# Minibinder design against a Novosphingobium HPt domain-containing protein

Target sequence: MSWSTVSDLEDKLAPLRQRFLERLRGNLPALLALREDLEDEIARMELIAAAHKIAGMAGTMGYPELGAAARMLEEGLVYRPGETTMSRADIDKLTDCIRALIGKD

Starting binder sequence: SRIFDDDDDREFYRDLRRIYRIIREDIREIRREIRSSGPREREEKIRELKKLEKILPSVKRSIRAAMN

The two are predicted to dock like this:
């Protein structure tokens, strides 16, 4: 009897996917607060770190649109730190993706 | 700052690393099975192997991102 290795992998990934979504839910208020503090260098560094982690994980979790939004935000914060209007738009796109994944309630 | 709390990150990390090791072990086992398989069985195992080999780099990238 052969056990499907790919099916077993999805069973192992599903709990991690749920933990990832719950971490996104718990972090959403902090992302919204940092959106209002983009002129602060520490706040910007926190957003870069968060965006980097989301971008790196999203593909494995099956959320390529979320990953793309996170990469766009990270690149803007790293390479165009003075463009706060654009970075706010990037954060809004990221948080919209998060809301779509975790539900609006 | 509490975005991605360090304790939550460390547990998530450990689980990702465990999954990475499981995938690597499965790949090694399937490769051993391919050597003793008939043609029809071997073709199915090669398809499964390729699916696992495709996922492995993605998991590794996730581990690196969670570390930094």

All structures were generated by a model, and all effects on binding were predicted from those structures rather than measured.

## Trial 1: E11Q + L16E + I22R + A65S

These binder replacements together scored below the parent sequence. The variant could not be placed reliably on the target, so its contacts are unknown. E11Q removed the charge that had paired with target R19, L16E put an acid against target L16, and I22R brought a like charge toward target K12. Any of these may have hurt, as may A65S beside target G56.

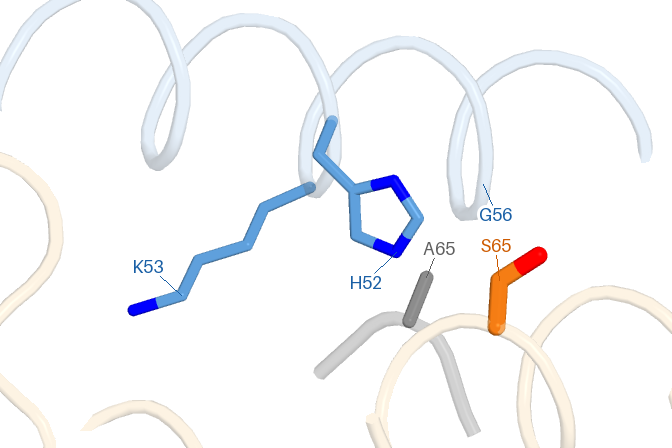
Binder A65S near target H52, K53 and G56, with the old side chain gray, the new one orange and target residues blue. These views use one predicted model apiece and draw its polar contacts as dashes; the description keeps to bonds found in a majority of the models.

## Trial 2: L52I

L52I left predicted binding essentially unchanged and was not kept. In the binder's second helix, leucine had rested against target T5, whereas isoleucine reached target L9. One small nonpolar contact apparently substituted for another.

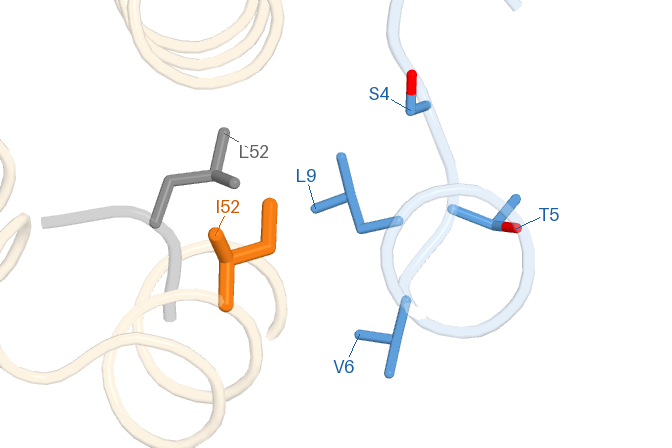
Binder L52I with target T5, V6 and L9.

## Trial 3: F12L + A65M

This pair ranked level with the parent sequence and was set aside. Binder F12, in the first helix, had spanned target L16, R19, F20, R23, M57 and M61, while the smaller leucine reached only M57. Methionine at 65 kept target G56 and added H52, possibly offsetting that loss.

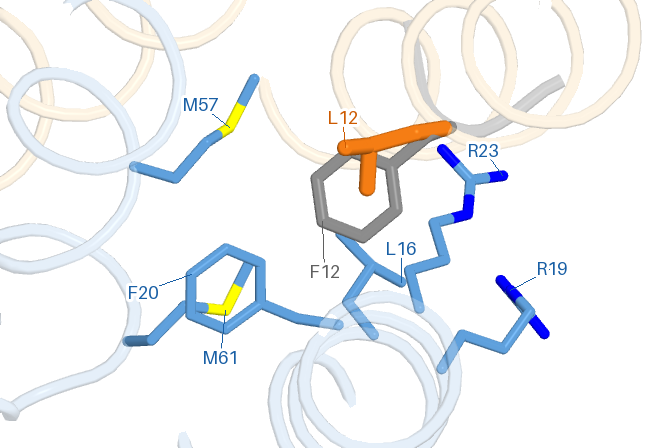
Binder F12L with target L16, F20, M57 and M61.

## Trial 4: D8E

D8E produced a large predicted gain and entered the parent sequence. The aspartate, early in the first helix, had only grazed target R19 and R23. Glutamate lay along R23 and formed a salt bridge with it, suggesting that the extra methylene brought the charge within reach. Binder L16 also gained contact with target M57.

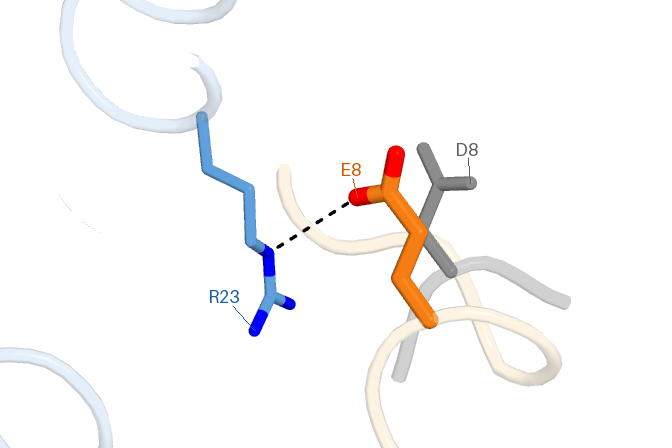
Binder D8E with target R23.

## Trial 5: F4Y + E8D + F12P + L16I

The combination ranked far worse, and the parent sequence stood. No dependable binding arrangement emerged. E8D undid the previous gain, while F12P removed a broad aromatic contact and put proline inside a helix. Both are plausible causes, though neither can be separated from F4Y and L16I.

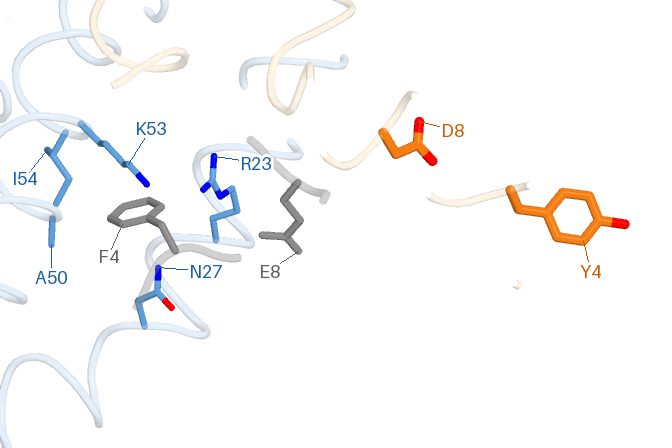
Binder F4Y and E8D, overlaid on the earlier design's pose, with target R23, A50, K53 and I54.

## Trial 6: E11A

E11A was predicted to impair binding greatly and was dropped. Binder E11 had formed a salt bridge with target R19, which alanine scarcely reached. The likely cost was leaving that arginine without a polar partner at this position.

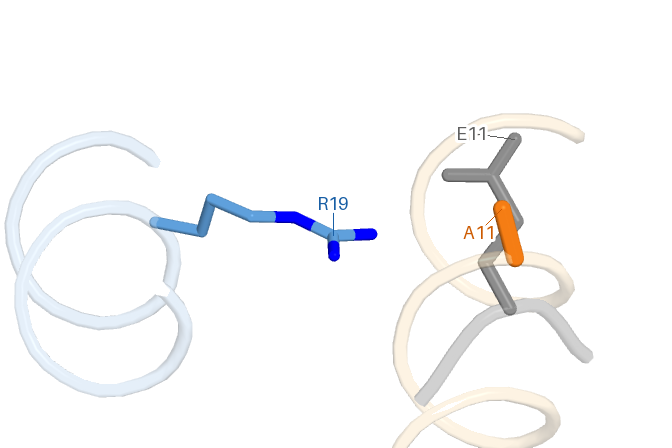
Binder E11A with target R19.

## Trial 7: D9E + I19V + E33V + S62Q

A large predicted loss followed these replacements, and none was retained. Binder E9 still touched target K53 but lacked the aspartate's salt bridges to R23 and K53. Q62 leaned on target T60, giving up the serine's hydrogen bonds to T60 and the G56 backbone. Short polar side chains may fit both sites better. V19 traded target L16 for L13, and position 33 stayed off the interface.

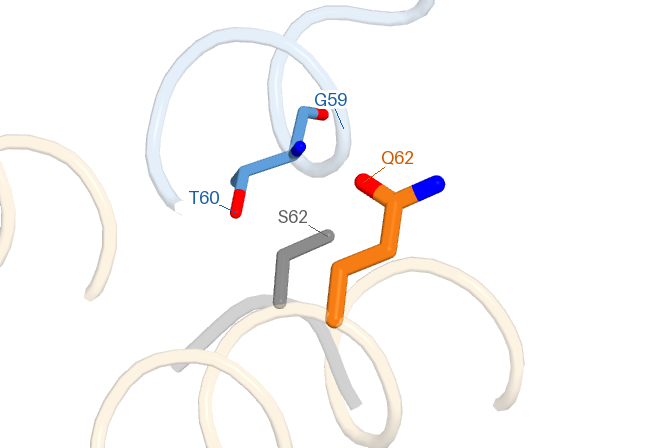
Binder S62Q, with the old binder overlaid on the new pose, beside target G59 and T60.

## Trial 8: S1K + D9W + F12Y + I23L

This set scored below the parent sequence and was discarded. Binder W9 lay against target K53 and M57 but could not replace the aspartate's salt bridges. Y12 hydrogen-bonded to the backbone of target R19 and F20, yet lost contact with L16 and M61. L23 loosened from target L9, and K1 remained peripheral. The new contacts apparently did not repay the lost ones.

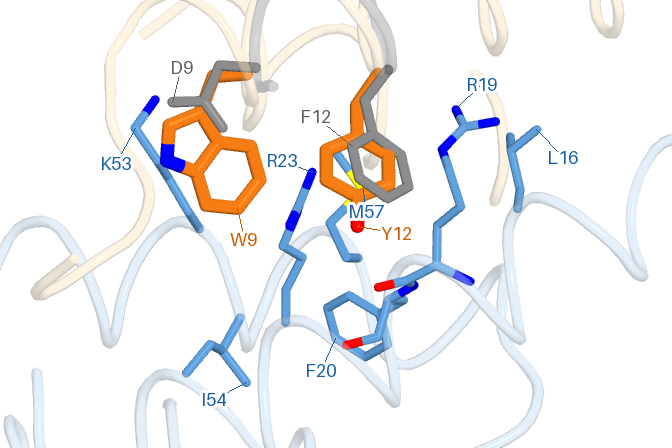
Binder F12Y and D9W with target R19, F20, R23, K53 and M57.

## Trial 9: E8Y + L16K + R18M + A66M

The variant ranked far below the parent sequence, which was kept. Its placement was too uncertain to assign contacts. E8Y removed the acid that had paired with target R23, and L16K introduced a charge where leucine had met target L16 and M57. These seem likelier causes than the replacements at 18 and 66, which had made little or no contact.

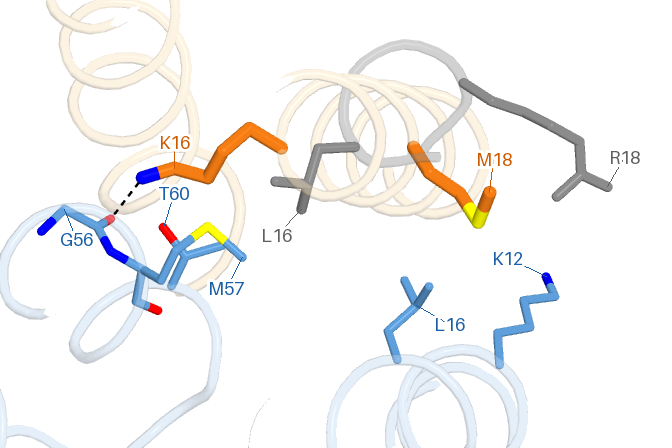
Binder L16K and R18M with target K12, L16 and M57.

## Trial 10: I22D + S58N

Together these were predicted to improve binding, and both were carried forward. Binder I22 had simply rested against target K12, whereas aspartate formed a salt bridge with it. In the second helix, N58 kept a backbone hydrogen bond to target T60 and added contact with G59, but lost the serine's other hydrogen bonds. The charge pair is an appealing explanation, although neither replacement was tested alone.

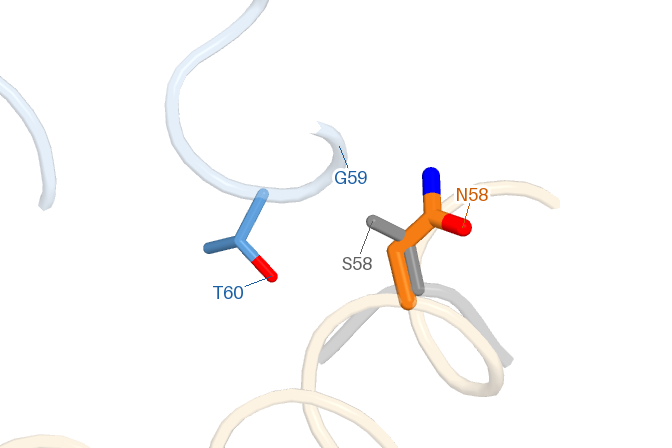
Binder S58N with target G59 and T60.

## Trial 11: D9I

On its own, D9I scored far below the parent sequence and was rejected. Isoleucine touched target K53 and M57, but the salt bridges to R23 and K53 vanished. Glutamate and tryptophan had lost them too, suggesting that this site needed both the charge and the short reach of aspartate.

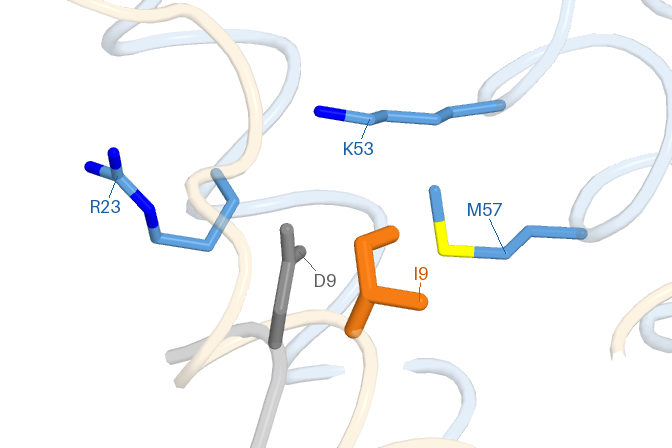
Binder D9I with target R23, K53 and M57.

## Trial 12: R24K

R24K made no appreciable difference to the ranking and was not adopted. Neither side chain at this first-helix position had lasting contact with the target, and the replacement preserved the charge.

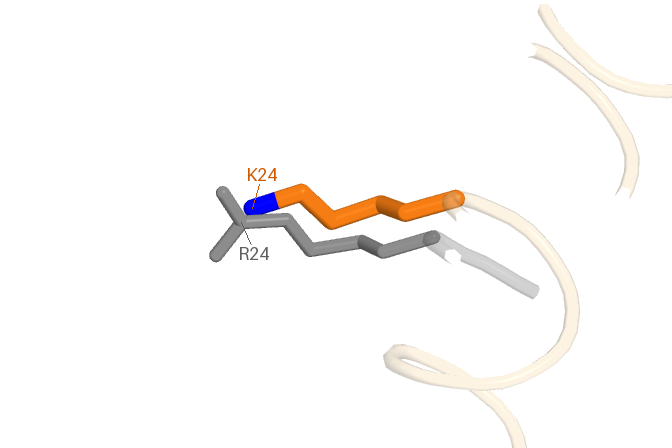
Binder R24K, with no target residue close enough to be drawn.

## Trial 13: R61G

R61G brought a large predicted loss, so arginine stayed. Binder R61 had lain against target G56, which glycine hardly reached, and binder N58 also lost contact with target G59. Since glycine is a poor helix former, the replacement may have unsettled the second helix as well as removing contact surface.

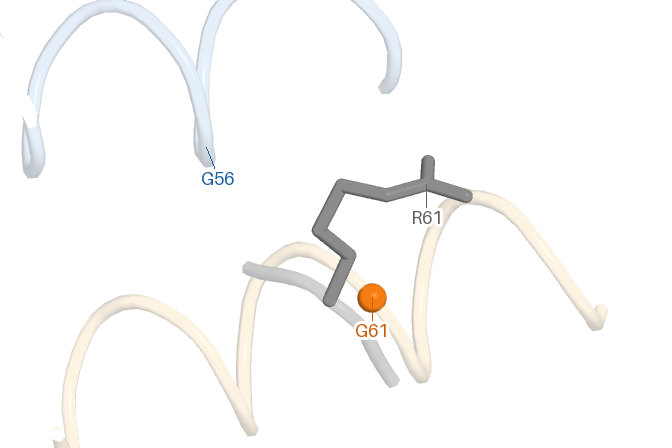
Binder R61G with target G56.

## Trial 14: E11S

E11S scored about the same as the parent sequence and was not taken up. Serine exchanged the salt bridge to target R19 for a hydrogen bond. Given the loss with alanine, this suggests that a polar contact mattered more here than a negative charge.

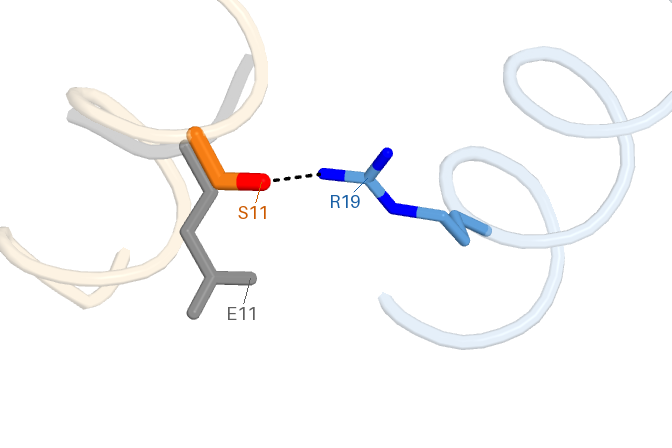
Binder E11S with target R19.

## Trial 15: E29N + E48D + A66V + N68S

This variant ranked better and became the parent sequence. All the replacements were peripheral. Binder N29 grazed target M1, D48 lost a faint contact with target T5, V66 brushed target K53 and M57, and S68 brushed target H52 and K53. Elsewhere, binder F12 regained target R23, while binder L16 lost target M57. These shifts do not clearly explain the gain.

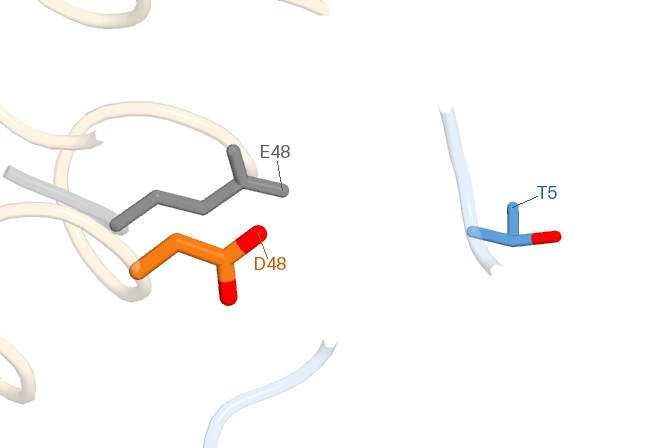
Binder E48D with target T5.

## Trial 16: F4Y + R61E

Predicted binding held steady with this pair, and the parent sequence was unchanged. In the binder's N-terminal loop, F4 had nestled among target R23, A50, K53, I54 and M57, whereas tyrosine met only A49 and K53. E61 sat closer against target G56 than arginine had, perhaps compensating. Position 61 therefore did not seem to require a positive charge.

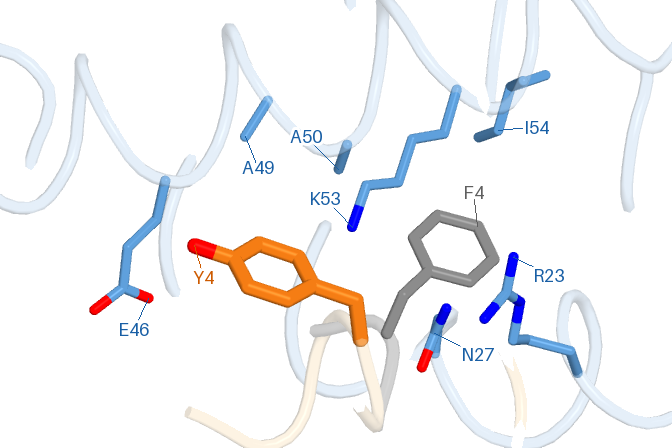
Binder F4Y with target R23, A49, A50, K53 and I54.

## Trial 17: E11H + L16V + I55F + A65L

These replacements scored far below the parent sequence and were not kept. Binder H11 lost the salt bridge to target R19, and V16 moved from target L16 to M57. The bulkier F55 added target L13 to its L9 contact, and L65 added target H52. However, binder E8 lost its salt bridge to target R23. Weakened pairing with these arginines probably outweighed the added packing.

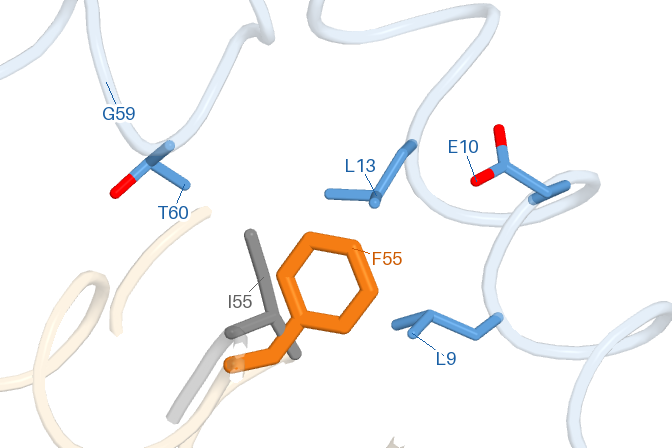
Binder I55F with target L9 and L13.

## The best design and what the target favors

The best design came from trial 15 and carried D8E + I22D + E29N + E48D + S58N + A66V + N68S. It ranked far better than the start, with a confidently modelled interface.

Final binder sequence: SRIFDDDEDREFYRDLRRIYRDIREDIRNIRREIRSSGPREREEKIRDLKKLEKILPNVKRSIRAVMS

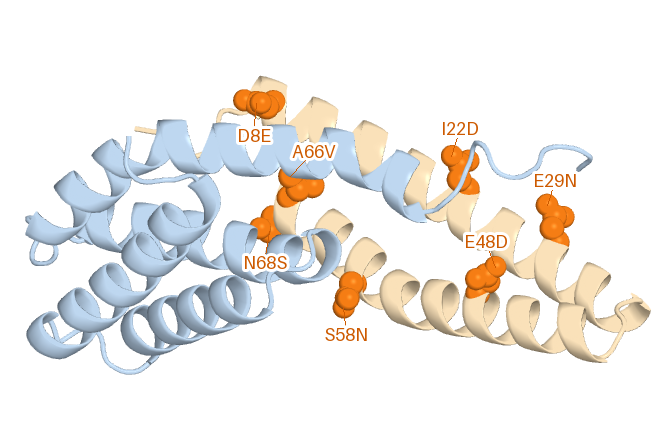
The final complex, with the target pale blue, the binder pale orange and side chains that differ from the start as orange spheres.

The predictions favored acidic binder residues facing the target's basic side chains, with length matched to each site. The clearest cases were E8 for target R23 and D9 for target R23 and K53. Target R19 favored a polar partner at binder position 11, either glutamate or serine, and also paired with binder D15. Binder D22 paired with target K12, though its benefit was seen only alongside N58.

Nonpolar contacts complemented these charges. Binder I3 and F4 covered the patch around target L34, A50 and I54, while F12 filled the one around target F20, M57 and M61. Binder L16, I19, I23 and I55 lined target L9, L13 and L16. Leucine at 12 and tyrosine at 4 were each tolerated with an accompanying replacement. In the second helix, polar N58 and S62 and small A65 fitted against the target stretch from G56 to T60.

The predictions argued against shortening E8, making position 9 nonpolar, and placing alanine at 11 or glycine at 61. Charges at 16, proline at 12 and glutamine at 62 also appeared unfavorable, but were tested only in combinations.